The surface this minibinder covers is built mostly from helices and strands, with a cluster of nonpolar side chains and several histidines among them. It belongs to a cytochrome c family protein from Gemmatimonadaceae, and the sequence here may be just one domain.

Target: MRTTLALLLLVAAPLHAQHHHADTAFASMQARGKTAMGVDQYASSHRFDTLADGGRIALVSGRDDSAAVAAIRTHFRTIAAAFARGDFATPGFVHDGPVPGTRVMAEKRSAITYEARDLPRGGELRIRTGDPEARKAIAEFLAFQRREHRSGGRRDD

Starting binder, 66 residues with three helices: DLDFLFDFAREVAREMRRRGLRPPSPSPLSEEERRRIWDRFLARRGLPPQPYPEAADAALEAFFLI

All structures and binding outcomes here come from computation, not experiment. Each design makes one or more swaps in the working design, the best binder so far, and is compared with it.

## Position 66

What does I66→F do at the binder's C-terminus?

Prediction: It scores above the starting binder and becomes the working design. Phenylalanine keeps isoleucine's contacts with target I57, I79 and F83 and adds H75 and F76, while giving up P91 and a backbone hydrogen bond to H95. The pose shifts, and binder L65 also reaches target F76. The larger ring probably fills this nonpolar pocket better.

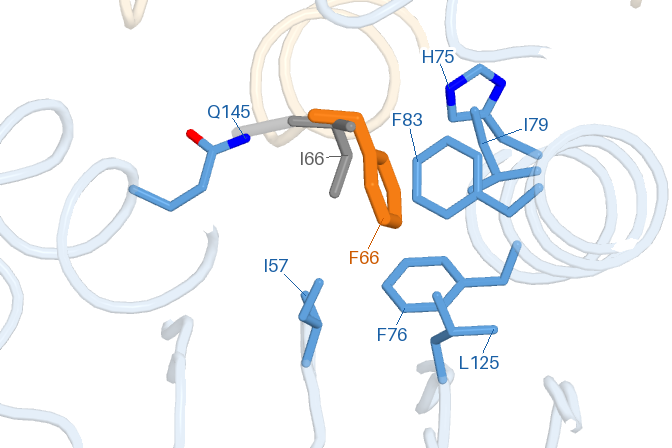
I66→F near target I57, F76 and I79, with the old side chain gray, the new one orange and target residues blue. Here and below, any dashes link polar atoms that lie close in one sampled model; the discussion ignores those that don't recur across predictions.

## Position 2

Does L2→V matter in the binder's first helix?

Prediction: The design scores level with the working design, so leucine stays. Both side chains rest against target A71 and T74, suggesting that the shorter valine does much the same job.

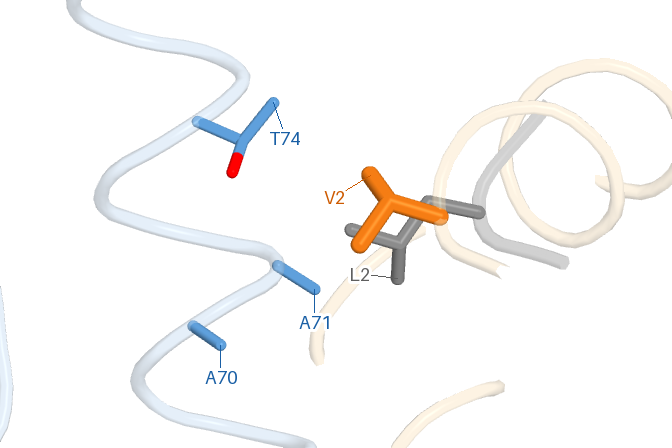
L2→V beside target A70, A71 and T74.

## Positions 27, 61 and 65

How does S27→A/E61→P/L65→S fare?

Prediction: It scores far below the working design. In the binder's third helix, L65 loses its packing against target H46, F48, I57, L59 and F76; serine manages only a backbone hydrogen bond to H46. P61 trades a hydrogen bond to target S44 for contact with Y42, and loop residue A27 picks up target F26. Lost nonpolar packing and a helix strained by proline are both plausible causes.

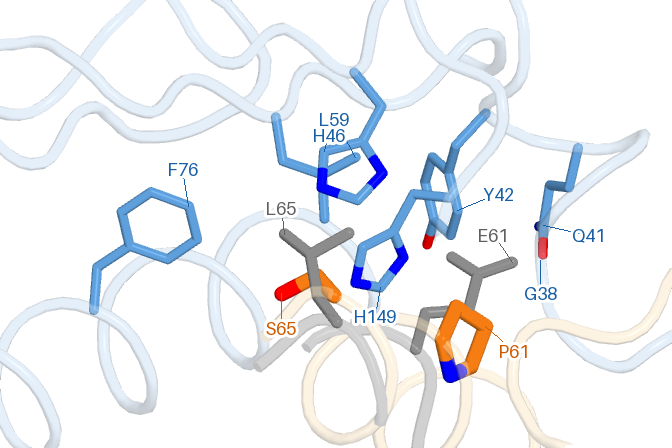
L65→S and E61→P with target Y42, H46, L59 and F76.

## Position 62

What comes of adding a hydroxyl to the third helix with A62→S?

Prediction: The result is about even, and alanine stays. Serine sits against target I72 and H75 just as alanine does, so this spot appears to accept either small side chain.

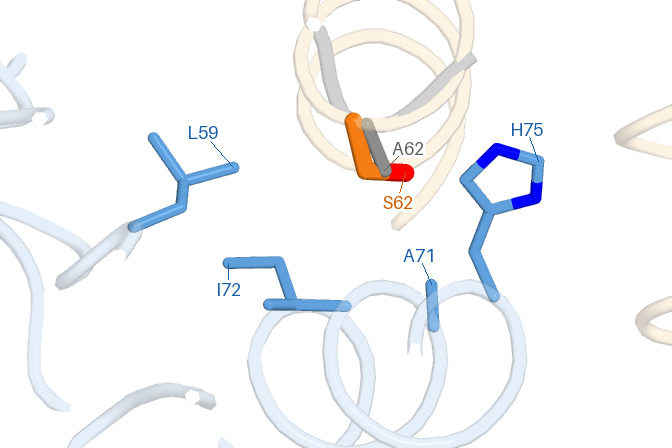
A62→S next to target I72 and H75.

## Positions 6, 52 and 58

Where does F6→T/Y52→F/A58→M land?

Prediction: Far below the working design. Binder F6 lies against target H75, which threonine only grazes. M58 extends beyond alanine's contact with target A68 to L59, S61 and I72, but in the shifted pose binder L2 loses target A71 and binder A62 loses target I72. Loop position 52 has no lasting contact either way. The new packing apparently fails to offset the losses.

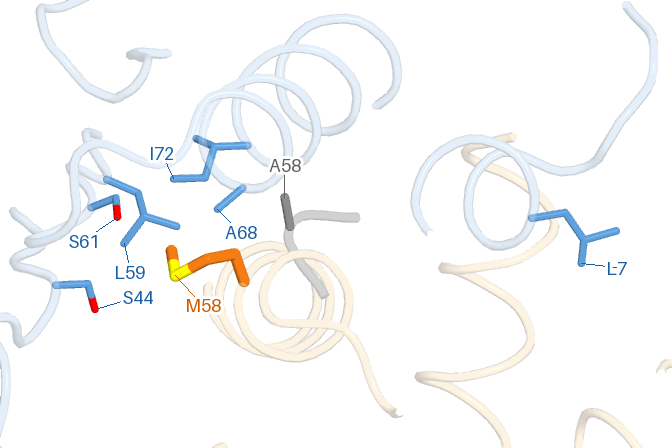
A58→M among target L59, S61, A68 and I72.

## Position 17

What happens when R17→M removes a charge from the first helix?

Prediction: This design scores below the working design. Arginine hydrogen-bonds to the backbone of target F93 and touches both F93 and D96. Methionine keeps only the F93 packing, which suggests that a positive hydrogen-bond donor is useful beside the acidic D96.

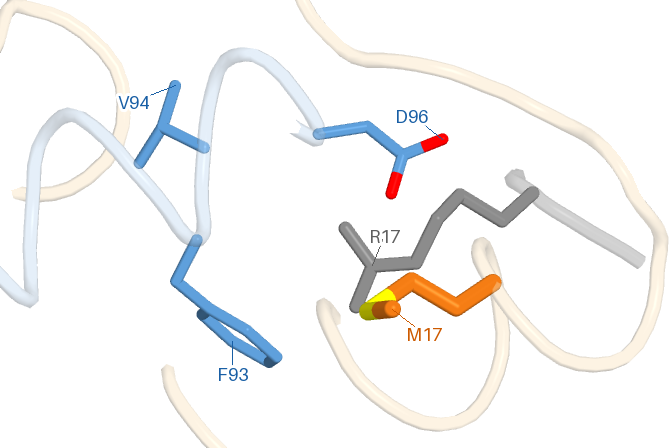
R17→M near target F93, V94 and D96.

## Positions 6, 22 and 56

What is the effect of F6→I/R22→H/A56→W?

Prediction: The trio scores far below the working design. Isoleucine loses the ring's contact with target H75, and binder L2 slides from target A71 and T74 to T78. Binder positions 22 and 56 have no consistent target partner before or after. Losing F6 is again a suspect, though the other swaps could disturb the binder's fold.

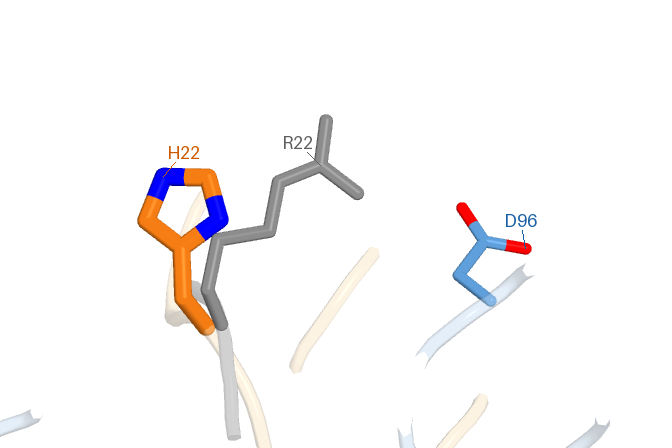
R22→H with target D96.

## Positions 35, 53 and 65

How does the binder respond to R35→F/P53→A/L65→Y?

Prediction: It falls far below the working design. Y65 retains target H46, F48 and L59 but loses I57, F76 and the backbone hydrogen bond to H149. F35, in the binder's second helix, merely brushes target S28 and A31, and position 53 stays out of contact. Tyrosine may be too bulky or polar for leucine's place, although its effect is not isolated.

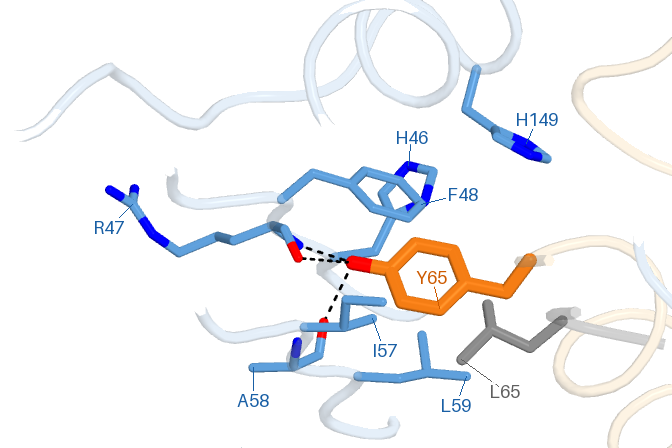
L65→Y among target H46, F48, I57 and L59.

## Position 54

What does E54→W change in the loop before the third helix?

Prediction: It scores on a par with the working design, and glutamate stays. E54 sits near target D65, another negative charge, whereas tryptophan lies against target R63 and D65. Removing repulsion and adding packing look helpful, so the contacts do not explain the tie.

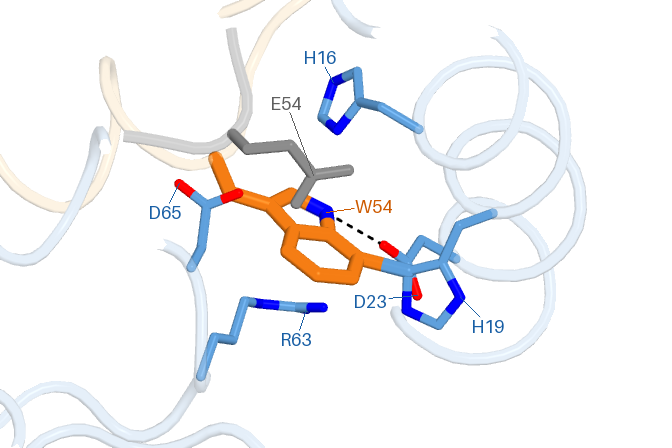
E54→W near target R63 and D65, with the old binder laid onto the new pose.

## Positions 54 and 66

How does E54→D/F66→Y compare?

Prediction: The pair scores far below the working design. D54 only skims target R63 and D65. Y66 loses target I57, F76 and F83, while gaining P91 and a backbone hydrogen bond to H95. A likely problem is the cost of placing a hydroxyl in a nonpolar pocket.

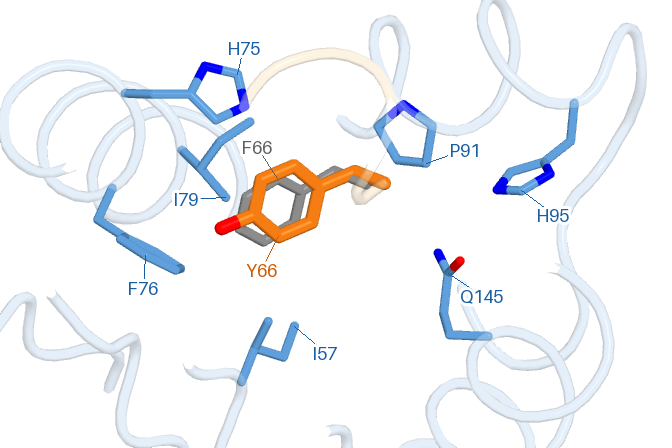
F66→Y with target I57, F76, I79 and P91.

## Positions 1 and 66

And what about D1→Y/F66→Y?

Prediction: This also scores far below the working design. No reliable bound arrangement emerges, so the new contacts cannot be read. Binder D1 has no regular target contact to lose. Tyrosine at 66 is common to two large drops, which casts suspicion on it without isolating it.

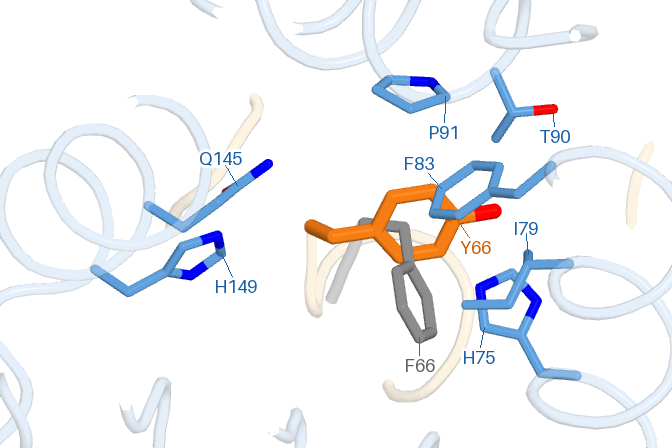
F66→Y with target H75, I79 and F83.

## Positions 13, 38 and 55

What follows from A13→S/W38→H/A55→W, one swap in each helix?

Prediction: The design ends up far below the working design. Position 13 still meets target F93, position 55 still meets target A67, and position 38 remains off the interface. Binder P23 loses target V94 as the pose moves, but these contacts hardly account for so large a drop.

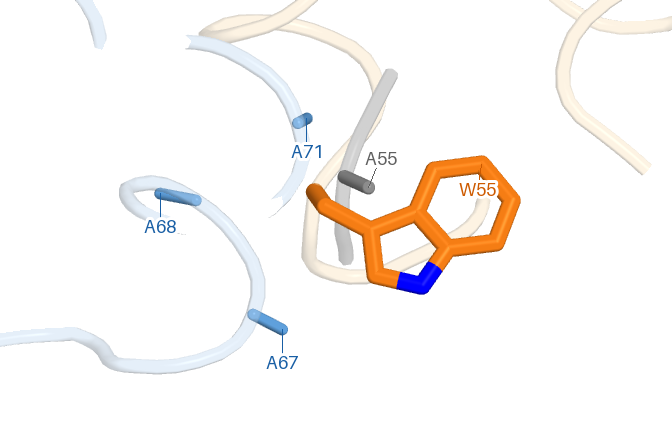
A55→W near target A67, A68 and A71, with the old binder laid onto the new pose.

## Position 66 and valine

How does the smaller side chain of F66→V do?

Prediction: It scores below the working design. Valine reaches target I57 and I79 but not H75, F76 or F83. It probably underfills the pocket, despite an added backbone hydrogen bond to target H95.

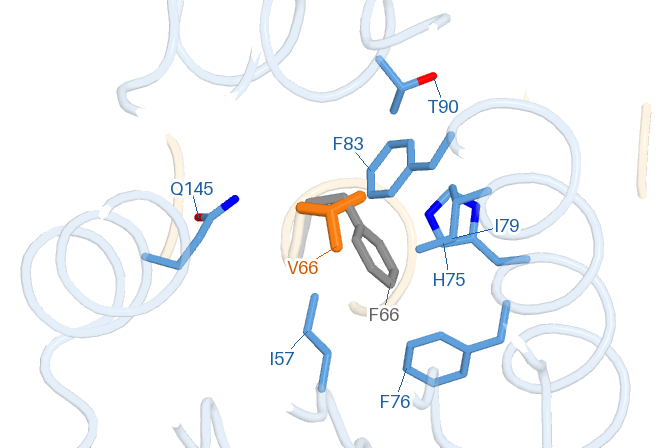
F66→V among target I57, F76, I79 and F83.

## Positions 17 and 28

What does R17→K/P28→D bring?

Prediction: It scores above the working design, and both swaps carry forward. Lysine keeps the hydrogen bond to the target's F93 backbone and, though it loses packing there, makes a salt bridge to D96 that arginine lacks in the outgoing working design. Loop position 28 stays clear of the target. The charge pair may explain the gain, but D28 could contribute indirectly.

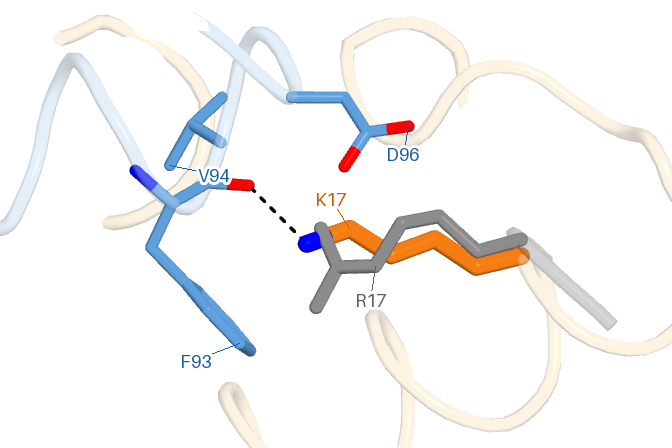
R17→K beside target F93, V94 and D96.

## Position 66 and methionine

How does the flexible side chain of F66→M do?

Prediction: Methionine puts the design below the working design. It keeps target I57, H75, F76 and I79 but exchanges F83 for T90, and binder L65 loses target I57 and F76. The rigid ring may be better at seating its neighbour as well as itself.

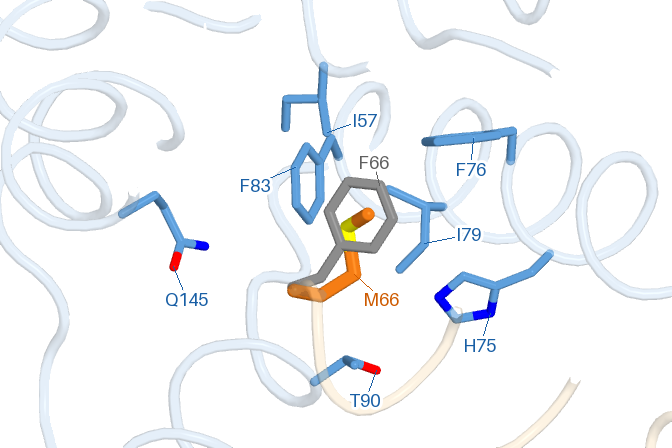
F66→M among target I57, F76, F83 and T90.

## Position 62 and glycine

What does removing a methyl group with A62→G do?

Prediction: This single swap scores far below the working design. Packing against target I72 and H75 disappears, leaving a backbone hydrogen bond to H75. Since serine is tolerated, the position seems to need at least a small side chain, and glycine may also loosen the third helix.

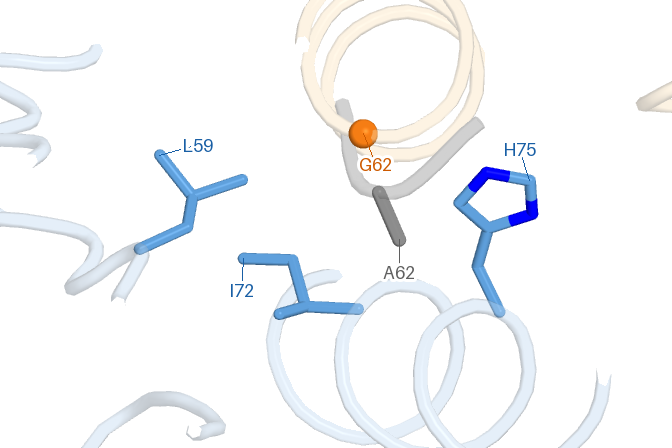
A62→G next to target L59, I72 and H75.

## Positions 2 and 27

Where does L2→F/S27→E stand?

Prediction: Roughly level with the working design, so neither swap is kept. F2 adds target A70 to leucine's contacts with A71 and T74, while neither serine nor glutamate at 27 engages the target. Position 2 seems tolerant of nonpolar side chains of varied size.

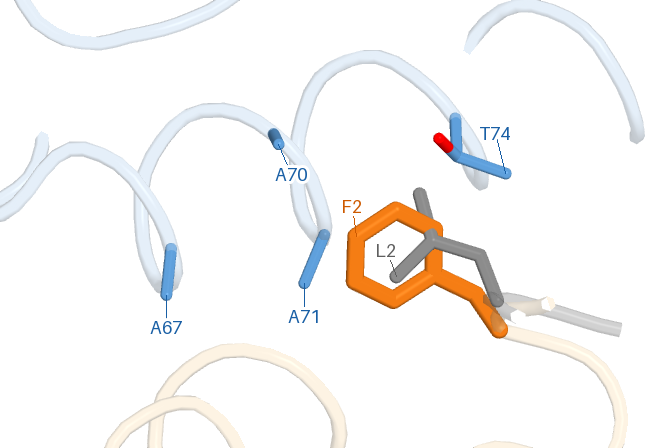
L2→F beside target A70, A71 and T74.

## Positions 24, 27 and 63

What results from P24→L/S27→Y/F63→Y?

Prediction: It scores above the working design, and all three swaps are kept. In the binder's loop, position 24 moves from target V94 and H95 to E148 and H149, and Y27 finds new contacts with target V39 and A43. In the third helix, Y63 keeps target T90 and F93 and trades V94 for H75. Binder K17 also gains packing against target F93, and binder E61 a hydrogen bond to the target's S44 backbone. Broader coverage may be the reason, but no single swap can take the credit.

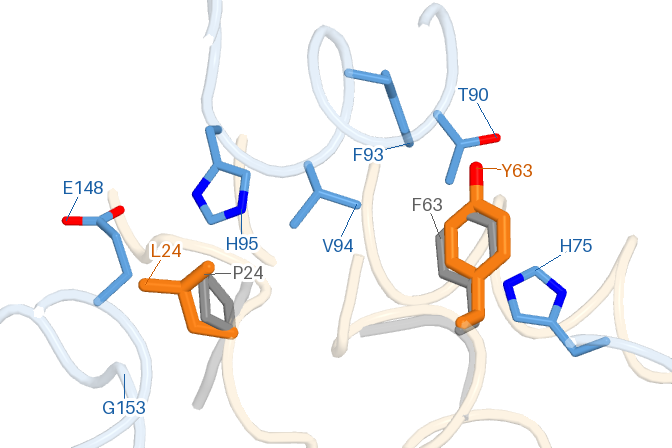
F63→Y and P24→L with target H75, F93, H95 and E148.

## What this target wants

The best design overall carries I66→F/R17→K/P28→D/P24→L/S27→Y/F63→Y. It scores far above the starting binder, and its interface is predicted with confidence.

Final binder: DLDFLFDFAREVAREMKRRGLRPLSPYDLSEEERRRIWDRFLARRGLPPQPYPEAADAALEAYFLF

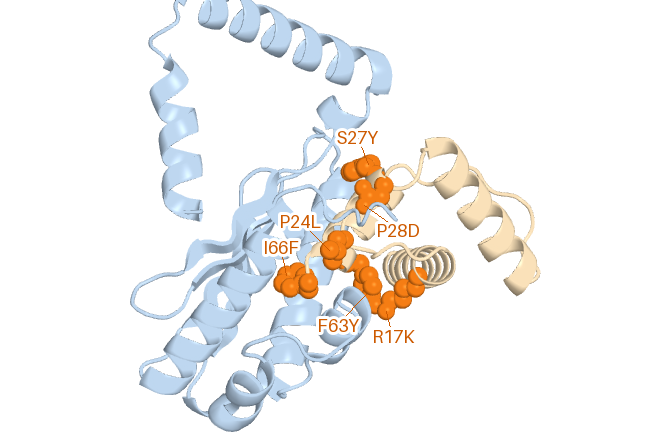
The final complex, with the target pale blue, the binder pale orange and side chains that differ from the start as orange spheres.

The predictions favor a nonpolar anchor at the binder's C-terminus, with F66 against target I57, H75, F76, I79 and F83, and L65 against target H46, F48, I57, L59 and F76. Isoleucine, valine and methionine all trail phenylalanine at 66. Nearby, binder position 62 suits alanine or serine against target I72 and H75.

In the first helix, they favor keeping F6 against target H75 and a positive hydrogen-bond donor at 17 facing target F93 and D96. Binder K17 and D28 help as a pair, and L24, Y27 and Y63 as a group, while positions 2 and 54 show room for variation.

The swaps to avoid are glycine at 62 and methionine at 17. Tyrosine at 66, serine or tyrosine at 65, and loss of the ring at 6 also look unfavorable, though that evidence comes only from designs with several swaps.